# Reading a Binding Site on a GrpB Family Protein

A proline is the landmark of this site. It sits near the end of a target helix, just before a loop, and offers a rigid, nonpolar surface with no side-chain charge or hydrogen-bonding group. Around it lie acidic residues, small nonpolar residues and exposed backbone, so a binder here needs several kinds of chemistry at once. The target is a GrpB family protein from Chloroflexota, and the binder is an antibody Fv with a heavy chain (HC) and a light chain (LC).

Target sequence: MIEISDYRSDWPEHFLQIRDSILPALPEITFRVEHVGSTSVPGLCAKPIIDIDIIIESISDFNSVRSNLQAVGYQYLGNQGVPGREAFRNNSCDIKHHLYVCQDGVLALRNHITLRDHLRKNIEDRDRYGLLKRQLAKQFRNDIEAYIEGKTDFIIKILSKYGIEELDEIRNVNKKFDDKL

Starting binder sequence: VH: DVQLQESGPSLVKPSQTLSLTCSVTGDSITKTFYSWIRKFPGNRLEYMGYVSGKKGQRYNPSLKSRISITRDTSKNQYYLDLNSVTTEDTATYYCANGIPVYWGQGTLVTVSA VL: DIVLTQSPATLSVTPGNSVSLSCRASQSLQGGLHWYQQKSHESPRLLIKYTYIGISGIPSRFSGSGSGTDFTLSINSVETEDFGMYFCQQYFWPYITFGGGTKLEIK

Structure prediction before any mutation:
């Protein structure tokens, strides 16, 4: 069953706790860690699942990052059909989260950051997206694929404002978002 | 409820190696990172380093040539070795885990001839 | 390398008065700063995590504030049990550093 929660002010702190549990284990490479998805947007309702992107500079670092994440309890799930977005799950962590490793510049990462930054700055679109998500969750209570598909046109409308031209690729990437919960 | 207990000598002679053990109960040391922190006379704290995973060993640069932090997962213990000690290494040594830091009980180690 | 500078080094206060303890970072901190109390003959204990977040079991008279490089621990109406050392701590990967401490003592 799809459950949408009101924004919780402790979600940024949950992100930091997860980040700080991961970072000491990672290799000594250049990377960034970003809180993404709806829980990263103040005032936006969301499924209470923290979305996290680890951004690496070079794909040659990926095998080392994967090995180190596995050593602290993450299961590697592959890219799940989303180029450049490598998915991980840790079911033993108390805080539910999705963890992704992305090479800097890939479409999936650009989509995550662009959508987040837009919704942080545009209250009207944030509130419209929140309402849409609640309507879809009610309409498709037990159909996560239909829920995700229903968000796609709204997300594409936002991303197109920022010059992202790969519309068919965006539709495919968004369809696979959250599909391994 | 994780518990951390330091053990080892309370007195070490200059130029010797200071070796301490942290025994961890209540959880596996493979789940998070574990560290050593010391408090000098005069209340200054120094983060010495940590161990996490197979390759998550990191050390304070001021200690890098003298320090080794290792672990034994079968005993659920991790260790501090500090080489070539001087009287300036006299401190209370804490094992600790995580960020924010969860502290052990501490053990005073005096370096004296 | 990030240096944390705590001020004042010693703060004398009459119980019942309120105080503020300062921690200044040499660079802007990502993810905030943590505060610990250490009483005589005890291990440090966590008071505030991530700049603002109180810890269960810690009196509400303790609060944290700040951002960027400037952080404050506030104690409203200091009680005699509050005397001791206070340390700030940050984590800017891969390094963990502590401030030099503030000793809170009875006036």
């Amino acid at each position: 069953m799809i459950e949408i929660s009101d924004y919780r002010s402790d979600w940024p702190e949950h992100f930091l706790q997860i980040r700080d549990s991961i970072l000491p284990a990672l290799p000594e490479i250049t990377f960034r860690v970003e809180h993404v998805g709806s829980t990263s947007v103040p005032g936006l309702c969301a499924k209470p699942i923290i979305d996290i992107d680890i951004i690496i500079e070079s794909i040659s670092d990926f095998n080392s990052v994967r090995s180190n994440l596995q050593a602290v309890g993450y299961q590697y799930l592959g890219n799940q059909g989303v180029p450049g977005r490598e998915a991980f799950r840790n079911n033993s962590c108390d805080i539910k989260h999705h963890l992704y490793v992305c090479q800097d510049g890939v479409l999936a990462l650009r989509n995550h950051i662009t959508l987040r930054d837009h919704l942080r700055k545009n209250i009207e679109d944030r509130d419209r997206y929140g309402l849409l998500k609640r309507q879809l969750a009610k309409q498709f209570r037990n159909d996560i694929e239909a829920y995700i598909e229903g968000k796609t046109d709204f997300i594409i409308k936002i991303l197109s404002k920022y010059g992202i031209e790969e519309l068919d690729e965006i539709r495919n990437v968004n369809k696979k978002f959250d599909d391994k919960l | 409820d994780v518990q951390l207990q330091e053990s080892g000598p309370s007195l070490v002679k200059p130029s010797q190696t200071l070796s301490l053990t942290c025994s961890v109960t209540g959880d596996s040391i493979t789940k998070t990172f574990y560290s050593w922190i010391r408090k000098f006379p005069g209340n200054r704290l120094e983060y010495m380093g940590y161990v996490s995973g197979k390759k998550g060993q990191r050390y304070n640069p001021s200690l890098k040539s003298r320090i080794s932090i290792t672990r034994d997962t079968s005993k659920n213990q991790y260790y501090l070795d500090l080489n070539s000690v001087t009287t300036e290494d006299t401190a209370t040594y804490y094992c600790a885990n995580g960020i924010p830091v969860y502290w052990g009980q501490g053990t005073l180690v005096t370096v004296s001839a | 390398d990030i240096v944390l500078t705590q001020s004042p080094a010693t703060l004398s206060v009459t119980p019942g008065n309120s105080v503020s303890l300062s921690c200044r970072a040499s660079q802007s901190l990502q993810g905030g700063l943590h505060w610990y109390q250490q009483k005589s003959h005890e291990s440090p204990r966590l008071l505030i995590k991530y700049t603002y977040i109180g810890i269960s079991g810690i009196p509400s008279r303790f609060s944290g504030s700040g951002s960027g490089t400037d952080f404050t621990l506030s104690i409203n109406s200091v009680e005699t049990e509050d005397f001791g050392m206070y340390f700030c701590q940050q984590y800017f990967w891969p390094y963990i550093t502590f401030g030099g401490g503030t000793k809170l003592e009875i006036k």

Residue numbers run sequentially along each chain, so they may differ from standard antibody numbering. Structures and outcomes alike are computed by a prediction model; no binding was measured.

## The starting contacts around P24

The landmark is target P24. In the starting design, HC F33 (CDR-H1) and HC Y50 (CDR-H2) both pack on it, and the Y50 side chain also hydrogen-bonds to its backbone. HC R58 (CDR-H2) reaches the neighboring loop, with hydrogen bonds to the backbone of P24 and L26 and a salt bridge to E28. HC I99 (CDR-H3) packs on D20.

From the light chain, Y50 (CDR-L2) packs on L16, Q17 and D20 and hydrogen-bonds to D20, while I53 packs on E13. In CDR-L3, Y91 packs on D20 and P24, and W93 packs on L23 and F31 and hydrogen-bonds to the backbone of L23.

This design is the first baseline. Each variant is compared with the best design so far.

## HC F33, Y50 and R58 at the proline and its loop

The first variant combines HC F33L, R58Q and I99V with LC K49Y, a framework edit beside CDR-L2. It is far inferior by the score, and the baseline stands. The model finds no reliable placement for it, so its new contacts cannot be read. In the baseline, R58 pairs with E28; Q58 is polar but uncharged and cannot form that salt bridge, which may contribute. The four edits are not separated.

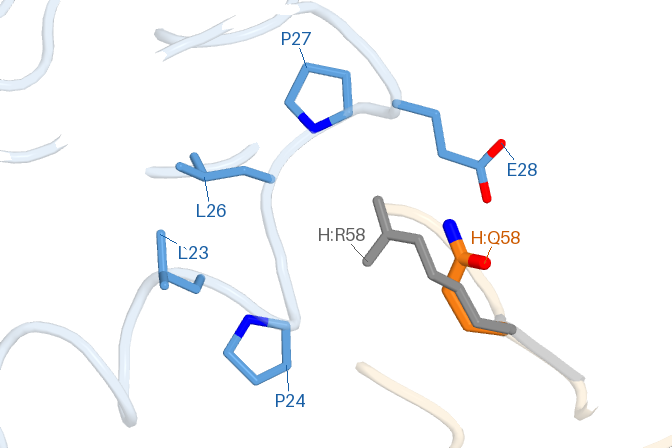
HC R58Q laid onto the earlier design's pose, with the old side chain in gray, the new one in orange and target residues, including L26 and E28, in blue. Here and below, any dashes link polar atoms that lie close in one sampled model; the text follows the consensus of the predictions, so the two can differ.

The next variant moves one hydroxyl group on and another off: HC F33Y and HC Y50F. It is predicted to destabilize the complex by a large margin, so the baseline is unchanged. Again the model settles on no dependable pose. Y50 uses its side chain both to pack on P24 and to hydrogen-bond to the backbone there. F50 keeps the aromatic ring but lacks the hydroxyl, so losing that hydrogen bond is a plausible cause, though F33Y is not ruled out.

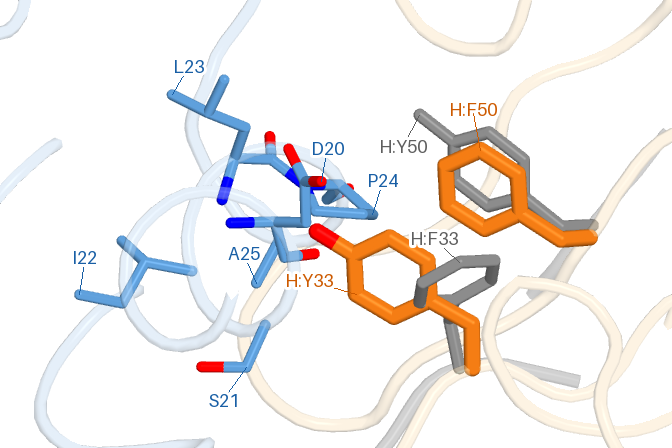
HC F33Y and HC Y50F laid onto the earlier design's pose, near target D20, L23 and P24.

## LC Y50 beside L16 and D20

Here the edits are HC T30P and G56L with LC G31R and Y50T. This variant is a much poorer predicted binder, and the baseline stays. T30 and G31 make only slight contact with the target (A71 for T30, L16 and R19 for G31), and G56 makes none that persists. LC Y50 does much more, packing on L16, Q17 and D20 and hydrogen-bonding to D20. T50 is smaller and not aromatic, so it probably cannot replace that packing. With no confident pose, this remains an inference about one edit among four.

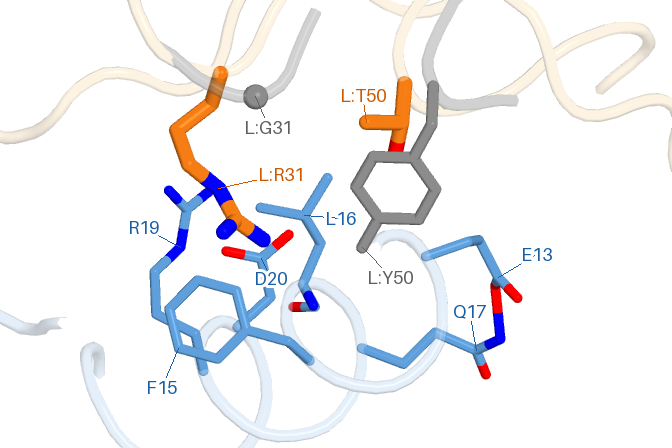
LC Y50T and LC G31R laid onto the earlier design's pose, near target L16, Q17, R19 and D20.

The following variant carries HC F33D and R58M with LC K49R and Y50F. By the score it falls far below the baseline, which is retained. The binding pose is too uncertain to interpret. Two of the edits remove polar chemistry that faces acidic target residues: M58 has no charge to pair with E28, and F50 has no hydroxyl to hydrogen-bond with D20. That shared loss may matter, but F33D and K49R change at the same time.

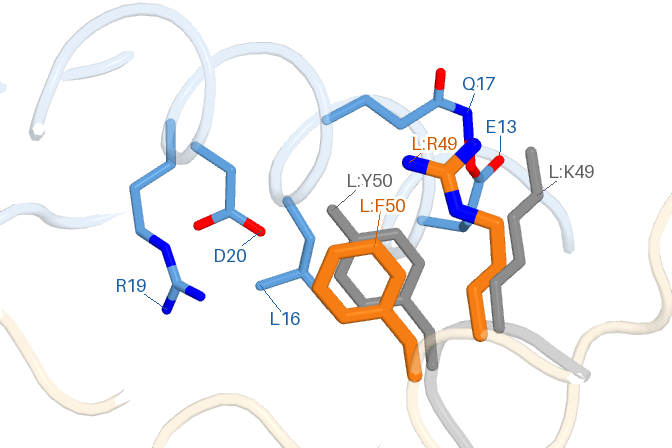
LC Y50F and LC K49R laid onto the earlier design's pose, near target E13, L16, Q17 and D20.

## HC CDR-H2 facing A71 and V72

A second target helix, carrying A71 and V72, lies near CDR-H2. The next variant makes a single edit there, HC K54N. It is superior by the score and becomes the new baseline. K54 has no lasting target contact, and N54 merely grazes A71. Because the edit stands alone, the predicted gain belongs to it, but the contacts do not explain it.

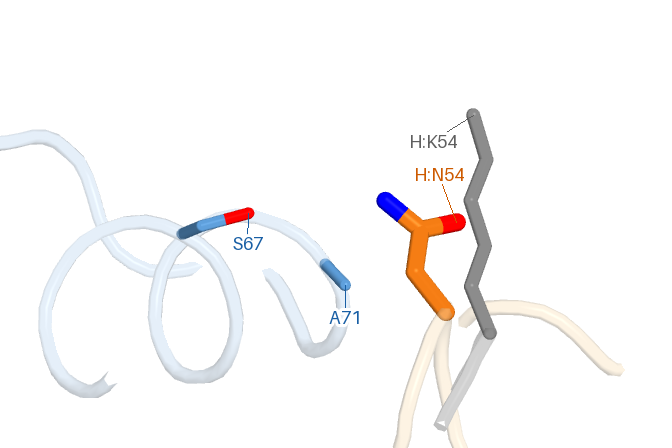
HC K54N near target S67 and A71.

Four heavy-chain edits come next: T30Y and F33L in CDR-H1, S52A and G53W in CDR-H2. The variant is predicted to destabilize the complex severely, and the K54N design remains the baseline. No trustworthy pose emerges. Before the edits, T30, S52 and G53 only skim the target, around A71 and V72, while F33 packs on P24. Tryptophan is far larger than glycine, so W53 may crowd this close approach; the variant does not isolate it.

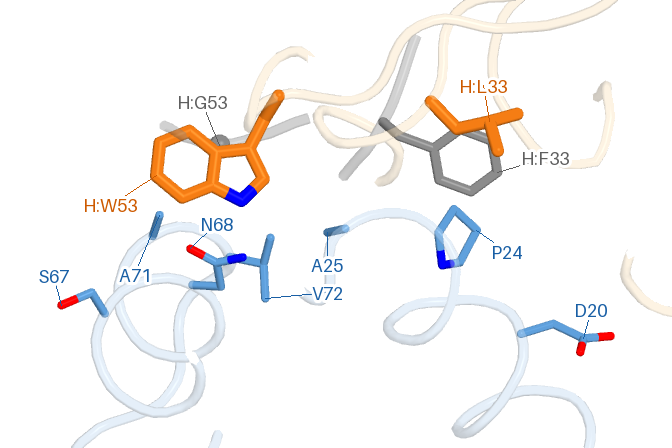
HC G53W and HC F33L near target P24, A71 and V72.

The next variant pairs HC S52F with LC Y52S, in CDR-L2. It is a better predicted binder and becomes the baseline. S52 touches P24, A25 and V72 only lightly, whereas F52 packs on A25 and V72. A larger nonpolar side chain plausibly suits those two nonpolar residues. LC position 52 has no steady target contact before or after. LC W93 also gains packing on P27, and the two edits are not tested apart.

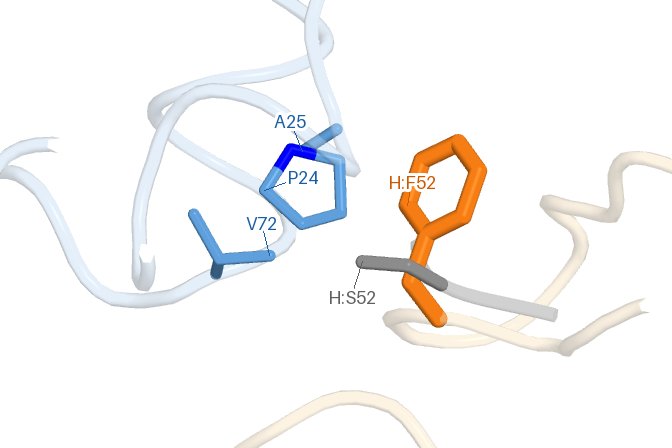
HC S52F near target P24, A25 and V72.

## LC Y91 and W93 over L23 and P24

Now HC Y50W is joined by LC Y91L. The variant is inferior by the score, plainly though not drastically, and the baseline holds. W50 still packs on P24 but no longer hydrogen-bonds to its backbone. L91 keeps L23 but loses the packing on D20 and P24 that Y91 makes in this baseline. LC Y50, though unedited, loses a hydrogen bond to the backbone of L16. Leucine's lack of an aromatic ring may account for the narrower contact at position 91, but either edit could contribute to the result.

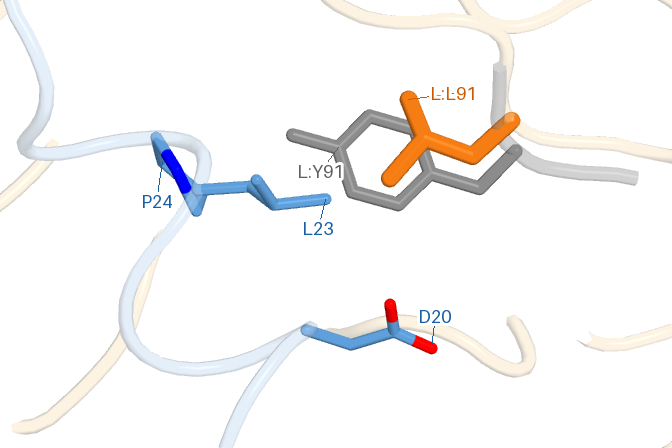
LC Y91L near target D20, L23 and P24.

The next set is HC T30I, Y50R and I99L with LC K49N. It is a far poorer predicted binder, leaving the baseline in place. The model gives no confident pose. In the baseline, HC Y50 packs on P24 and hydrogen-bonds to its backbone, and LC K49 now forms a salt bridge with E13. The charged, nonaromatic side chain of R50 is probably a poor match for nonpolar P24. The other three edits may also contribute.

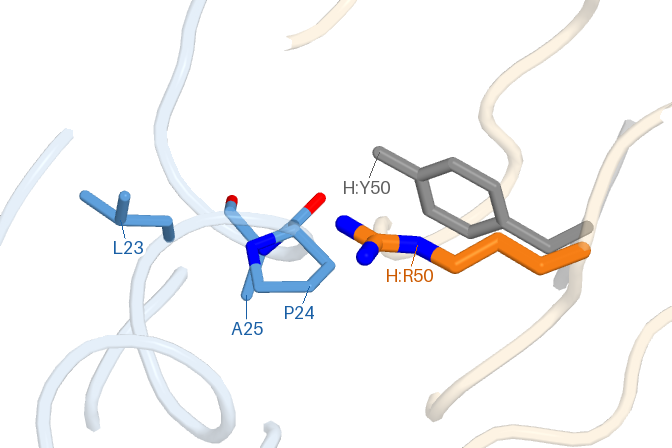
HC Y50R laid onto the earlier design's pose, near target L23, P24 and A25.

Two neighboring CDR-L3 edits follow, LC Y91R and W93G. Together they are predicted to destabilize the complex by a wide margin, and the baseline does not change. This time the contacts are readable. R91 only brushes L23 and P24. G93 has no steady contact, whereas W93 packs on L23, L26, P27, E28 and F31 and hydrogen-bonds to the backbone of L23. Glycine has no side chain to fill that role, a likely source of much of the loss. A new hydrogen bond from LC Y95 to E28 does not offset it.

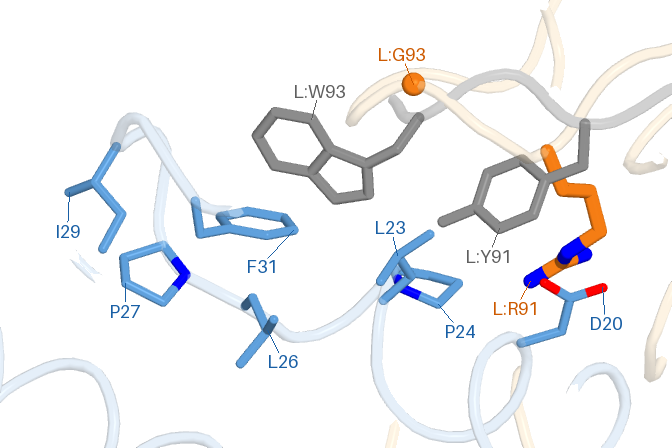
LC W93G and LC Y91R near target L23, P24, P27 and F31.

The next variant combines HC F33Y with LC Y91G. It scores far below the baseline, which stands. Y33 still packs on P24, so the visible damage is in the light chain: G91 barely meets D20, and W93 loses its packing on P27. The missing side chain at position 91 is the likelier cause, though a cost from F33Y cannot be excluded.

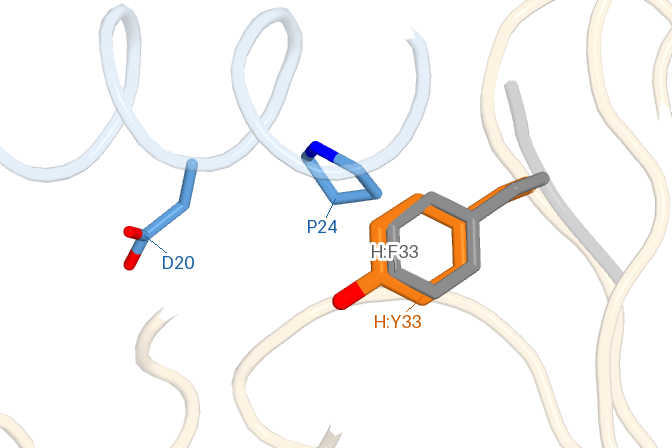
HC F33Y near target D20 and P24.

## Both chains across the helices

Four positions change at once in the next variant: HC F52M and G56L, LC G31P and Y91F. It is superior by the score and becomes the new baseline. M52 packs on P24 as well as A25 and V72. L56 packs on A25 and N68, where G56 has no steady contact. P31 packs on L16, and its backbone hydrogen-bonds to R19. F91 keeps all the packing of Y91, on D20, L23 and P24, without the hydroxyl. Added nonpolar side chains on a largely nonpolar surface may explain the gain, but the edits share the credit.

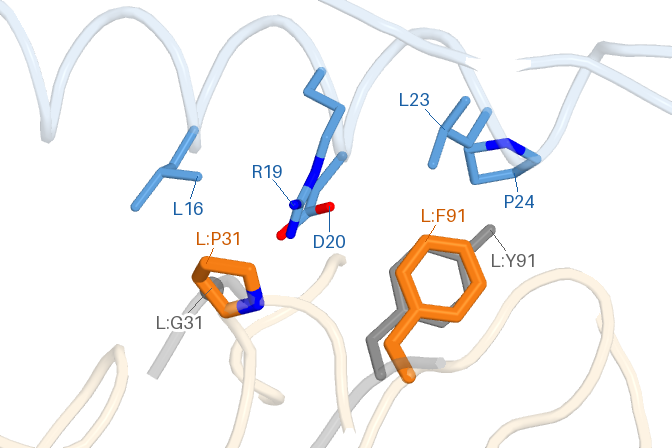
LC Y91F and LC G31P near target L16, R19, D20, L23 and P24.

## The loop at E28

HC M52S and R58Q are next combined with LC Y50W and P94I. The variant is far inferior by the score, and the baseline is kept. No pose is predicted with confidence. In the baseline, M52 packs on P24, A25 and V72; R58 hydrogen-bonds to the backbone of L26 and pairs with E28; and LC Y50 packs on L16 and D20 and hydrogen-bonds to both. S52 is small and polar, so it probably gives up much of the nonpolar packing. Three well-used positions change together, so the loss cannot be assigned to one.

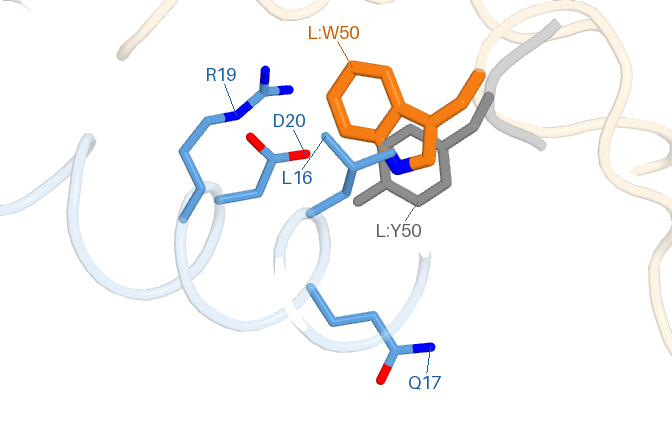
LC Y50W laid onto the earlier design's pose, near target L16, Q17, R19 and D20.

The next variant carries LC Q30D in CDR-L1 and LC P94R in CDR-L3. It is a poorer predicted binder by a clear margin, and the baseline remains. R94 gains packing and a salt bridge with E28, but HC R58 loses its own salt bridge there. The two arginines may be competing for one acidic residue. Elsewhere, HC N54 gains packing on A71, while LC P31 loses its backbone hydrogen bond to R19 and W93 its packing on L26. D30 has no steady contact, and its share of the loss is unknown.

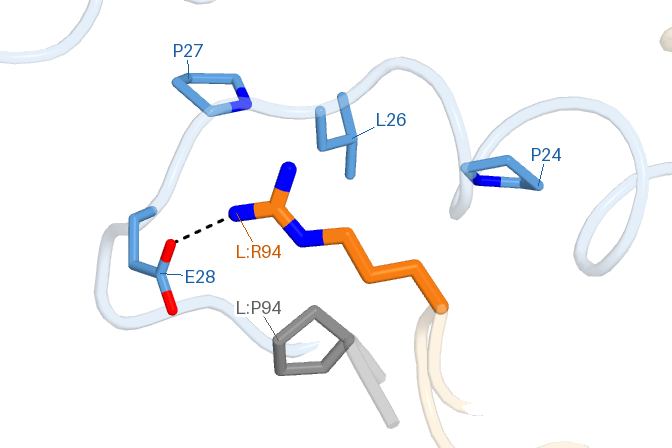
LC P94R near target P24, L26, P27 and E28.

## The overall best design

The best design is the one that introduces HC M52 and L56 with LC P31 and F91. It also carries HC N54 and LC S52 from earlier variants. It is predicted to be far better than the starting design, with a confident modelled interface.

Final binder sequence: VH: DVQLQESGPSLVKPSQTLSLTCSVTGDSITKTFYSWIRKFPGNRLEYMGYVMGNKLQRYNPSLKSRISITRDTSKNQYYLDLNSVTTEDTATYYCANGIPVYWGQGTLVTVSA VL: DIVLTQSPATLSVTPGNSVSLSCRASQSLQPGLHWYQQKSHESPRLLIKYTSIGISGIPSRFSGSGSGTDFTLSINSVETEDFGMYFCQQFFWPYITFGGGTKLEIK

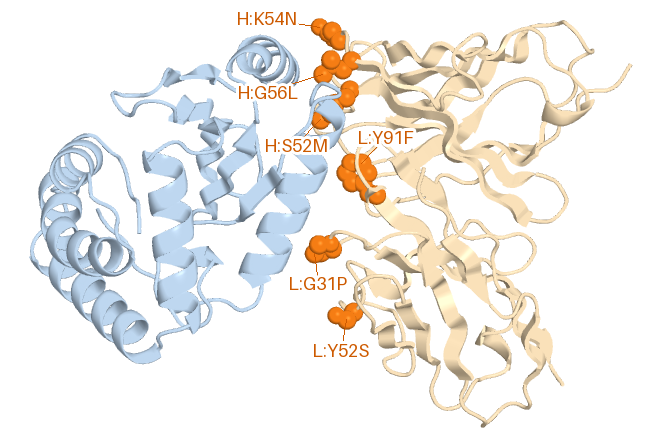
The whole final complex, with the target in pale blue, the binder in pale orange and the side chains that differ from the start as orange spheres.

## What this target wants from a binder

The predictions favor aromatic packing around P24. HC F33 and Y50 both supply it, and Y50 adds a hydrogen bond to the backbone. Every variant that changes either residue scores worse, though always alongside other edits. On the light chain, position 91 favors an aromatic side chain: phenylalanine serves as well as tyrosine in its contacts, while leucine, arginine and glycine all appear in poorer variants. W93 spans L23 and the following loop, and its one replacement, glycine, leaves that space empty.

Polar partners matter at the edges. HC R58 suits E28 and the backbone of L26, and variants with glutamine or methionine there score far worse. A second arginine nearby brings no predicted benefit. LC Y50 combines packing with hydrogen bonding near L16 and D20; threonine, phenylalanine and tryptophan all occur in much poorer variants. LC K49 can pair with E13, but its own importance is never isolated.

Beside A25 and V72, the predictions favor a sizeable nonpolar side chain at HC 52, such as phenylalanine or methionine, over serine or alanine. HC L56 and LC P31 appear useful in the best design, but only as part of a group. HC K54N alone has a predicted benefit of its own, for reasons the contacts leave open.

What to avoid, then, is stripping aromatic rings from around P24, removing the charge that faces E28, or trading nonpolar bulk at HC 52 for something small. These are modelled preferences, and whether any of these designs truly binds is unknown.